A phenylalanine lies just a few residues into the chain of this (2Fe-2S)-binding protein. With a neighboring strand and the loops around it, its ring formed the site for a nanobody that was redesigned a substitution or two at a time. Every structure and outcome here was computed, and nothing was measured at the bench.

The target: MGNFIKAGKSVEFQDGAMKKVPVKGREILVARVEGNYYAADNRCPHMGGDLSLGKLEGTIVTCPRHSSRFDLKDGKLIRWMKGSGLFYTVGKVLKSPRPLPVCNVKVEGDDVLVEI

The starting nanobody: QVQLQESGGGLVQAGGSLRLSCAASGGTFSLYTMAWFRQAPGKAREFAAGIRGGSGRTDYEDSVKGRFTISRDNAKNTMYLQMNSLKPEDTAVYYCAAAQFTAAGPLSRPEYFSYWGKGTQVTVSS

Predicted complex (target, then binder):
């Protein structure tokens, strides 16, 4: 069981937007979508891209580096990289496809808390 | 603050059915993840079923899968637990729980929930 650590106040987060937040020395991506909060490791598991600089569509985040896509609801891999299957297999796929590590989020009053 | 009120408990014979209700007041119901926990005599409180606020995804403890169905009616601020094929082992006090909580993993930990009802007794006779 991890600890819930304050990531910020609810007013600091906008619906349809995401930002990188330092939490207990880690970079955590926090997104607000339709009033709910989602949190994940900010570094893309593909090649370490900064997800906060990418695109958020619903709960799907797209990494700016190689367009990896993940669902913030559960970290499910949607797309490992943009490209052909051969390119996926040989070239820049030296790392096995994997989900985005996500964190549980709890709201208490106006505090947004992330479980680390 | 959110207040939760359970109803629908009672005495039923094995094989029977009950429908529990949990009426919520306060807060924005559609944002809350909600769950049923149960506590049998002499045992720890355990997760039975949960339903997430945003996605509506449901989770069930293995021993109740296929027999219990959790649902919610956001217009009535009410969560339900339909309990079919009841067994004596289902005898417990059933608690409604709620939190504004987003989880990737199981909802099974009581510490994730901020608000609790007083409980309703379900007794299944053999």
């Amino acid at each position: 069981m991890g600890n819930f650590i304050k990531a910020g106040k609810s007013v600091e987060f906008q619906d349809g937007a995401m930002k990188k937040v330092p939490v207990k020395g880690r970079e955590i991506l926090v997104a607000r979508v339709e009033g709910n909060y989602y949190a994940a490791d900010n570094r893309c598991p593909h090649m370490g891209g900064d997800l906060s600089l990418g695109k958020l569509e619903g709960t799907i985040v797209t990494c700016p580096r190689h367009s990896s896509r993940f669902d913030l609801k559960d970290g499910k891999l949607i797309r490992w990289m943009k490209g052909s299957g051969l390119f996926y297999t040989v070239g820049k796929v030296l790392k096995s496809p994997r989900p985005l590590p996500v964190c549980n989020v709890k709201v208490e009053g106006d505090d947004v808390l992330v479980e680390i | 603050q959110v207040q939760l009120q359970e109803s629908g408990g009672g005495l039923v014979q094995a094989g029977g059915s009950l429908r529990l209700s949990c009426a919520a007041s306060g807060g924005t119901f559609s944002l809350y993840t909600m769950a049923w926990f149960r506590q049998a005599p002499g045992k720890a409180r355990e997760f039975a079923a949960g339903i997430r606020g945003g996605s509506g995804r449901t989770d069930y403890e293995d021993s109740v899968k296929g027999r219990f169905t959790i649902s919610r009616d956001n217009a009535k601020n009410t969560m339900y637990l339909q309990m079919n094929s009841l067994k004596p082992e289902d005898t417990a006090v059933y608690y409604c729980a709620a939190a504004q909580f987003t989880a990737a993993g199981p909802l099974s930990r009581p510490e994730y929930f901020s608000y609790w009802g007083k409980g309703t007794q379900v007794t299944v006779s053999s």

Numbering runs sequentially along each chain, without an antibody scheme. The binder's CDR3 made most of the starting contacts: its Q100 and T102 formed backbone hydrogen bonds with target V107 and V105, much as paired strands do. Each design was built on the running best, initially this nanobody.

The first design was L31N+G54T. In CDR1, L31 had rested on target G35, while G54 in CDR2 grazed target N36. Applied to the running best, the pair was predicted to disfavor binding. No reliable pose emerged, perhaps because a greasy contact was lost or threonine crowded the glycine's spot.

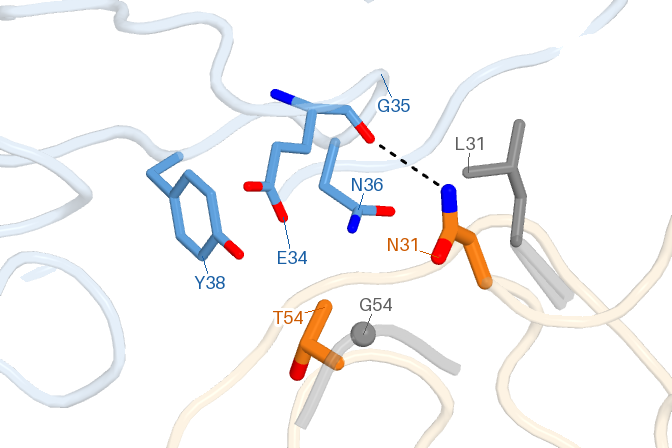
L31N+G54T near target G35 and N36, with old side chains gray, new ones orange and target residues blue. These views use one predicted model apiece and draw its polar contacts as dashes; some don't hold up in repeat predictions, and the text doesn't count them.

S55G+F101R changed a CDR2 serine with no steady contact and a CDR3 ring that lay against target F4, N104, V105 and K106. With these substitutions, the binder was expected to bind much less tightly. It found no convincing pose, possibly because arginine brought positive charge near the target's lysine.

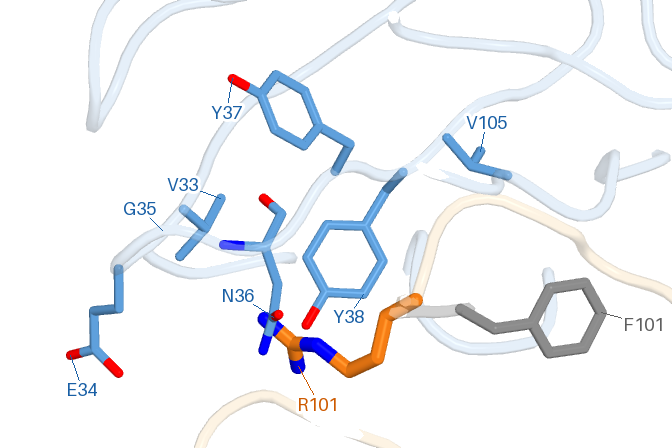
F101R laid onto the earlier pose, with target residues 33 to 38 and V105.

R109Y+Y112L came next. In CDR3, R109 had leaned on target M1, and Y112 had covered target F4 while hydrogen bonding to target N104. Within the binding region, the pair was predicted to strongly disfavor binding. The pose became uncertain; leucine offers neither tyrosine's ring nor its hydroxyl, though R109Y may have contributed.

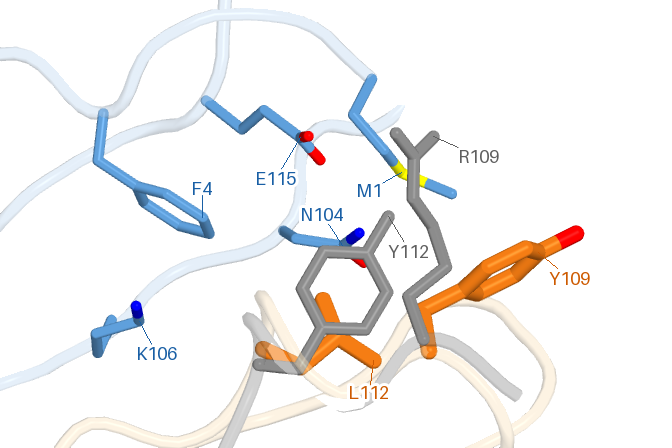
R109Y+Y112L beside target M1, F4 and N104.

R109Y+Y112V altered the same contacts with target M1, F4 and N104. Applied to the running best, it strongly disfavored predicted binding. Again no dependable pose appeared. Valine may be too short to cover the target's ring, but the shared R109Y clouded the comparison.

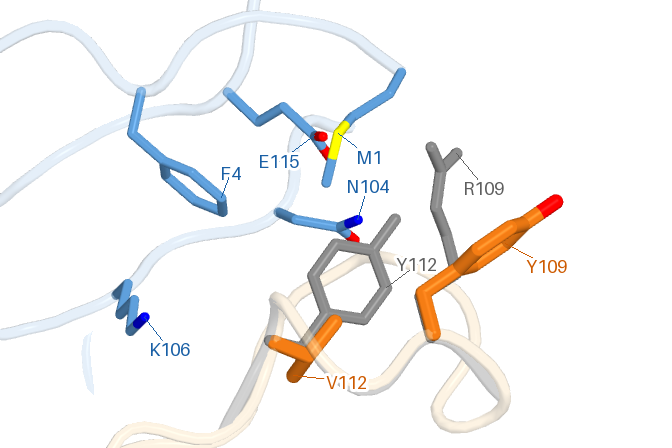
R109Y+Y112V laid onto the earlier pose, near target M1, F4 and N104.

F101I+S114E replaced the ring beside target F4 and a CDR3 serine that brushed target K106 and E108. The binder was expected to bind far less tightly, and could not be placed with confidence. Isoleucine's branching may have fitted poorly, or the new glutamate may have repelled target E108.

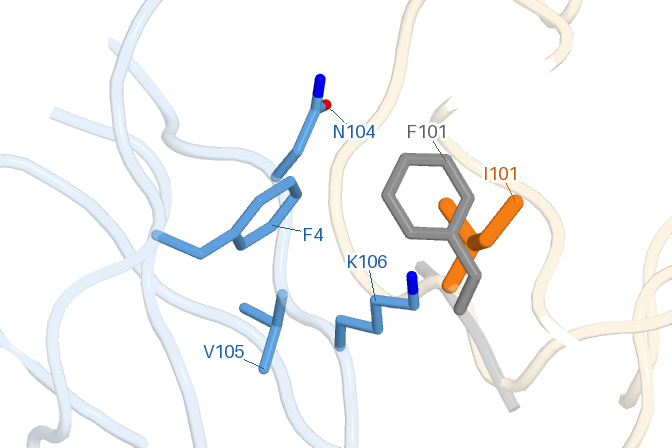
F101I laid onto the earlier pose, among target F4, N104, V105 and K106.

Q100K+F101L changed that ring again, along with a glutamine that lay on target V107 and hydrogen bonded to the backbone of target G35. These substitutions were predicted to favor binding, and became the running best. K100 kept the V107 contacts but lost the G35 bond. L101 touched the target only lightly, while binder A103 settled against target N104. A smaller side chain may have let the loop seat better, though neither substitution was isolated.

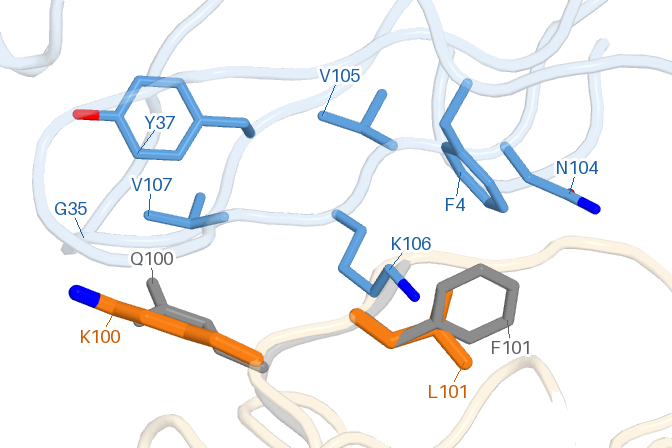
Q100K+F101L with target F4, G35 and N104 through V107.

G53E put a side chain on a CDR2 glycine that had only skimmed target N36. Applied to the running best, it strongly favored predicted binding and was carried forward. E53 lay against N36 and hydrogen bonded to target Y38. Binder T102 also met N36, and Y112 gained a backbone hydrogen bond to target K106. Glutamate probably had the reach to cross a gap and accept a bond from the tyrosine's hydroxyl.

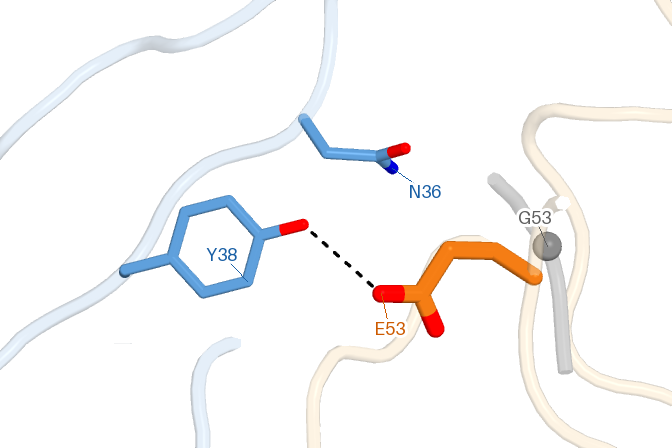
G53E beside target N36 and Y38.

F113Q changed a CDR3 phenylalanine that had only faint contact with target K106. With it, the binder was expected to bind much less tightly, and no trustworthy pose remained. So slight a contact does not explain the result; the ring may have supported the loop's own shape.

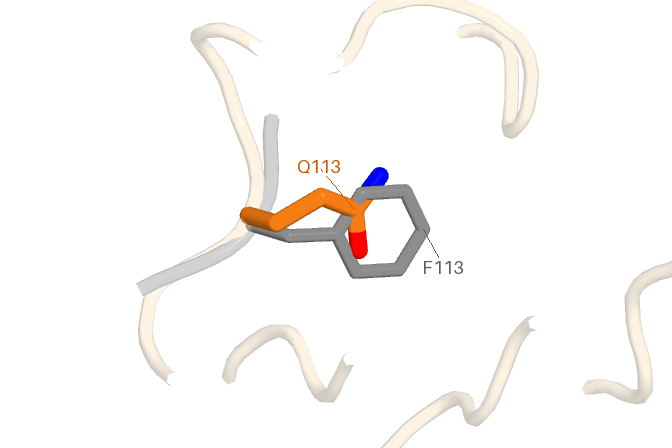
F113Q laid onto the earlier pose, with no target residue close enough to draw.

K100S+Y112A shortened two side chains. K100 had rested on target V107, while Y112 by now lay on target F4 and E115 and hydrogen bonded to target N104, K106 and E115. The pair was predicted to strongly disfavor binding. No firm pose formed, plausibly because both replacements left too little surface against the target.

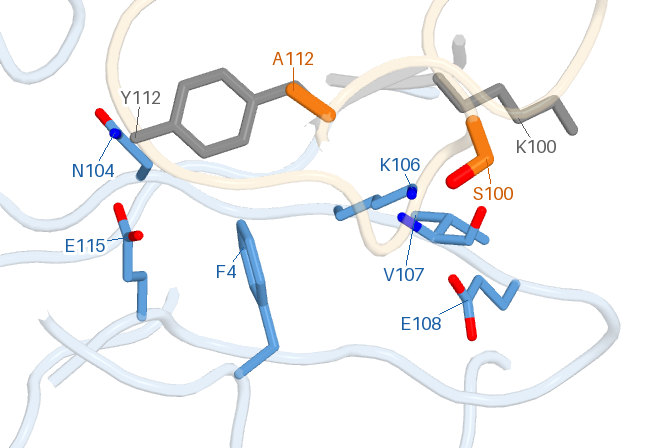
K100S+Y112A laid onto the earlier pose, near target F4, V107 and E115.

L101F restored the original ring where leucine had grazed target F4, V105 and K106. Applied to the running best, it strongly disfavored predicted binding. The ring regained its old contacts, but binder A104 came away from target D74. More contact at one position apparently cost the loop its fit elsewhere, suggesting that leucine had helped in Q100K+F101L.

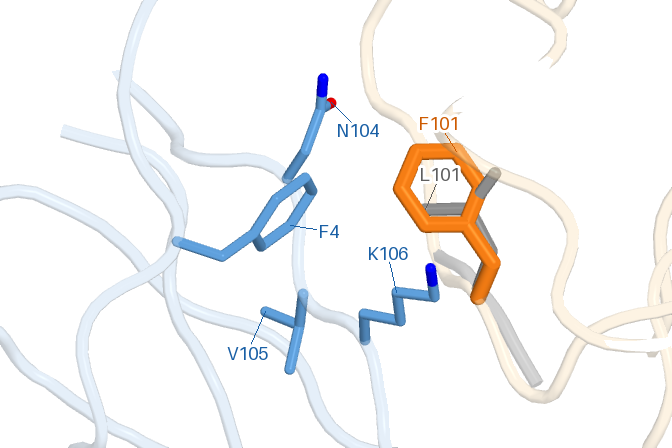
L101F among target F4, N104, V105 and K106.

R109K+F113I changed the arginine on target M1 and the phenylalanine just within reach of target K106. The binder was expected to bind far less tightly, and its placement was unresolved. Keeping a positive charge and a hydrophobic side chain was not enough, so shape probably mattered at one or both positions.

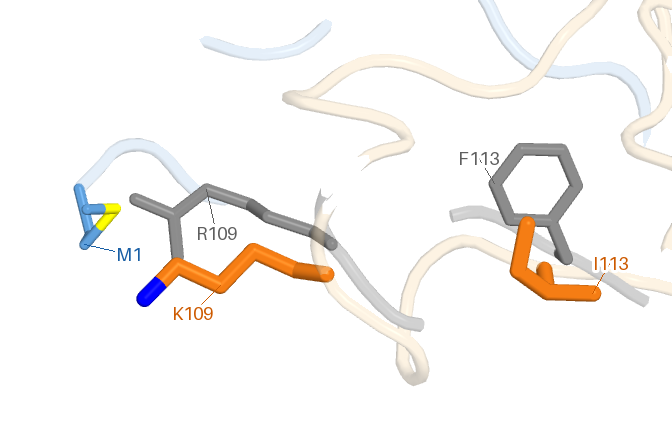
R109K+F113I laid onto the earlier pose, near target M1.

Y112P changed only the tyrosine spanning target F4, N104, K106 and E115. This substitution was predicted to strongly disfavor binding, leaving no credible pose. Proline removes the aromatic ring, hydroxyl and backbone NH while restricting the loop, and any of these could have mattered.

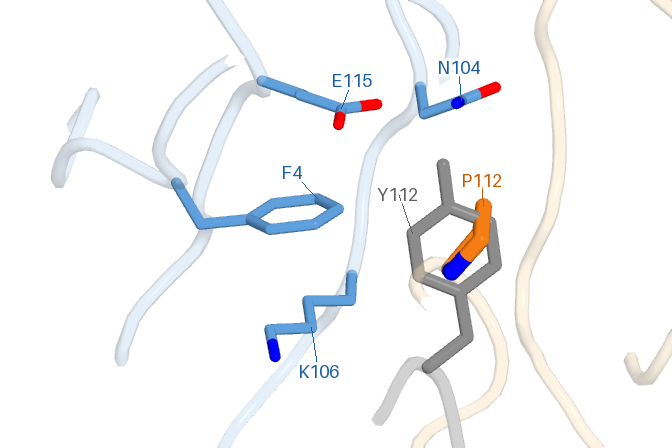
Y112P near target F4, N104, K106 and E115.

K100Q+A103G changed the lysine on target V107 and the CDR3 alanine on target N104. Applied to the running best, the pair favored predicted binding and was kept. Q100 recovered its bond to target G35 and added one to target N36, which binder L31 now also lay against. G103 made only light contact, and a backbone bond to target N104 shifted from binder A104 to G105. Glutamine's amide and glycine's flexibility may both have helped.

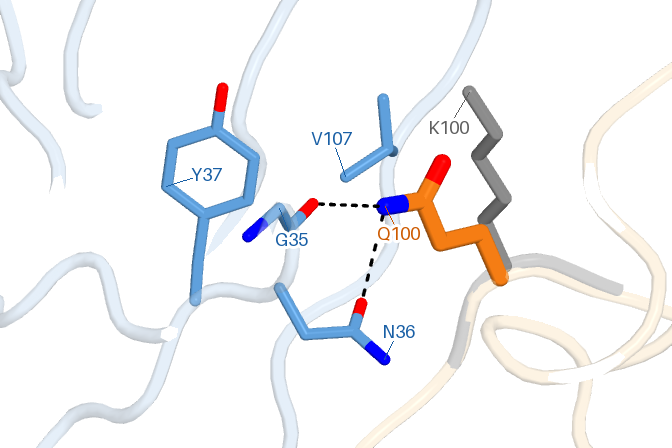
K100Q with target G35, N36, Y37 and V107.

L31N+R109Y replaced the leucine on target G35 and N36 and the arginine on target M1. With both, the binder was expected to bind much less tightly. No clear pose emerged. Each substitution had appeared in poorer designs before, but never alone, so their effects could not be separated.

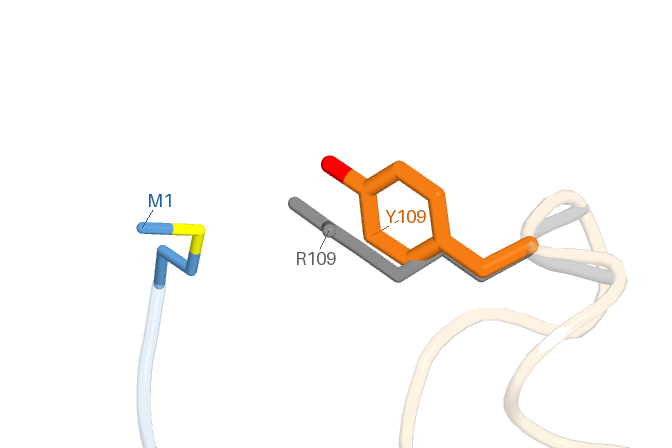
R109Y laid onto the earlier pose, beside target M1.

Q100M+S114Q changed the glutamine bonded to target G35 and N36 and the serine grazing target K106. The pair was predicted to strongly disfavor binding. M100 held onto target V107 but lost both side-chain hydrogen bonds. Q114 bonded to V107's backbone, while binder E111 and Y112 lost their backbone bonds to K106. The new bond seemingly could not repay those losses.

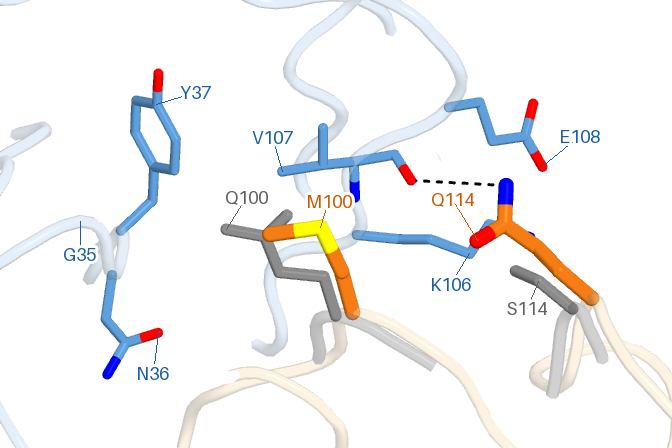
Q100M+S114Q near target G35, N36, K106 and V107.

L31Q+Q100D changed two residues that both met target G35 and N36. Applied to the running best, it strongly disfavored predicted binding, with no well-defined pose. Aspartate is shorter than glutamine and cannot donate its side-chain hydrogen bonds, and a polar residue at 31 may have compounded the problem.

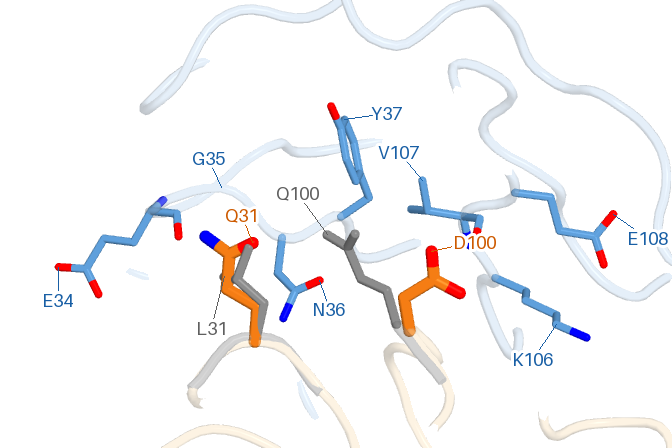
L31Q+Q100D laid onto the earlier pose, near target G35, N36 and V107.

Q100M+Y112Q replaced that same glutamine and the tyrosine on target F4 and E115. The binder was expected to bind far less tightly. M100 again lacked the G35 and N36 bonds, and Q112 merely brushed the tyrosine's former partners. Binder L101 met target F4 and S114 bonded to target E108, but L31 left target N36 and E53 lost target Y38. The disturbance appeared to spread beyond CDR3.

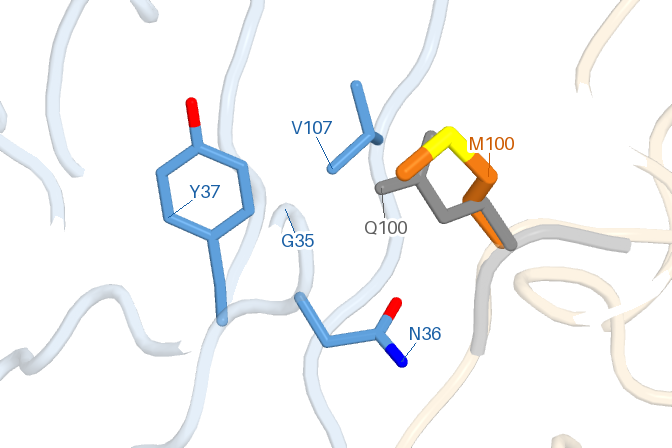
Q100M with target G35, N36, Y37 and V107.

G103F+G105L enlarged two CDR3 glycines: G103 had skimmed target K73, C103 and N104, and G105 had a backbone bond to target N104. The pair was predicted to strongly disfavor binding. F103 lay against N104, but L105 lost its bond. Binder L31, E53 and A104 also lost contacts with target N36, Y38 and D74, respectively, suggesting that the bulk had shifted the binder.

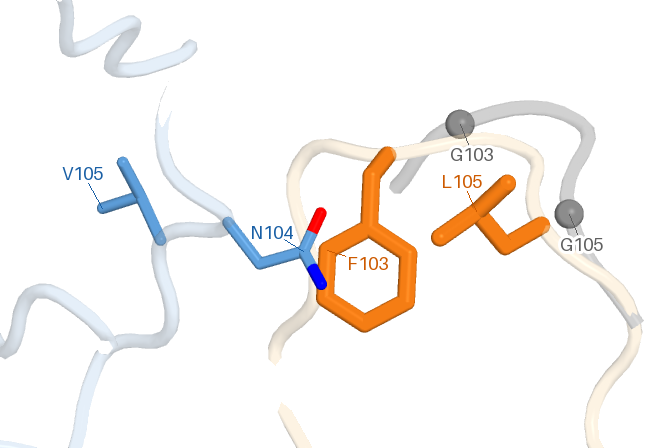
G103F+G105L near target N104 and V105, with the old binder laid onto the new pose.

The overall best came from the K100Q+A103G step and differed from the start by G53E+F101L+A103G. It had a confidently modelled interface and was predicted to bind far more tightly than the starting nanobody.

Its sequence: QVQLQESGGGLVQAGGSLRLSCAASGGTFSLYTMAWFRQAPGKAREFAAGIREGSGRTDYEDSVKGRFTISRDNAKNTMYLQMNSLKPEDTAVYYCAAAQLTGAGPLSRPEYFSYWGKGTQVTVSS

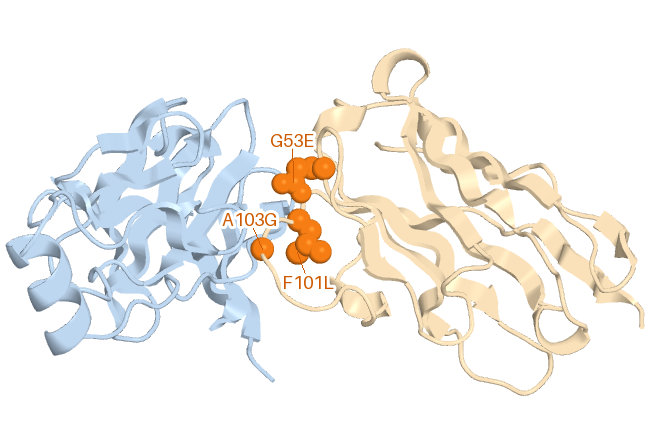
The final complex, with the target pale blue, the binder pale orange and side chains that differ from the start as orange spheres.

For this target, the predictions favored a CDR3 that paired through binder residues 100 and 102 with the backbone of target V107 and V105. The clearest side-chain preferences were glutamate at binder 53, reaching target Y38, and leucine over phenylalanine at 101. They also favored tyrosine at 112, against target F4 and E115, and phenylalanine at 113 despite its scant contact.

Other preferences rested on paired substitutions and were less certain: glutamine at binder 100 for bonding to target G35 and N36, leucine at 31 against the same residues, arginine at 109 on target M1, and glycines at 103 and 105. The predictions argued against bulk at those glycines, short side chains at 100, giving up the rings at 112 and 113, and gaining one contact at the expense of the loop's overall fit.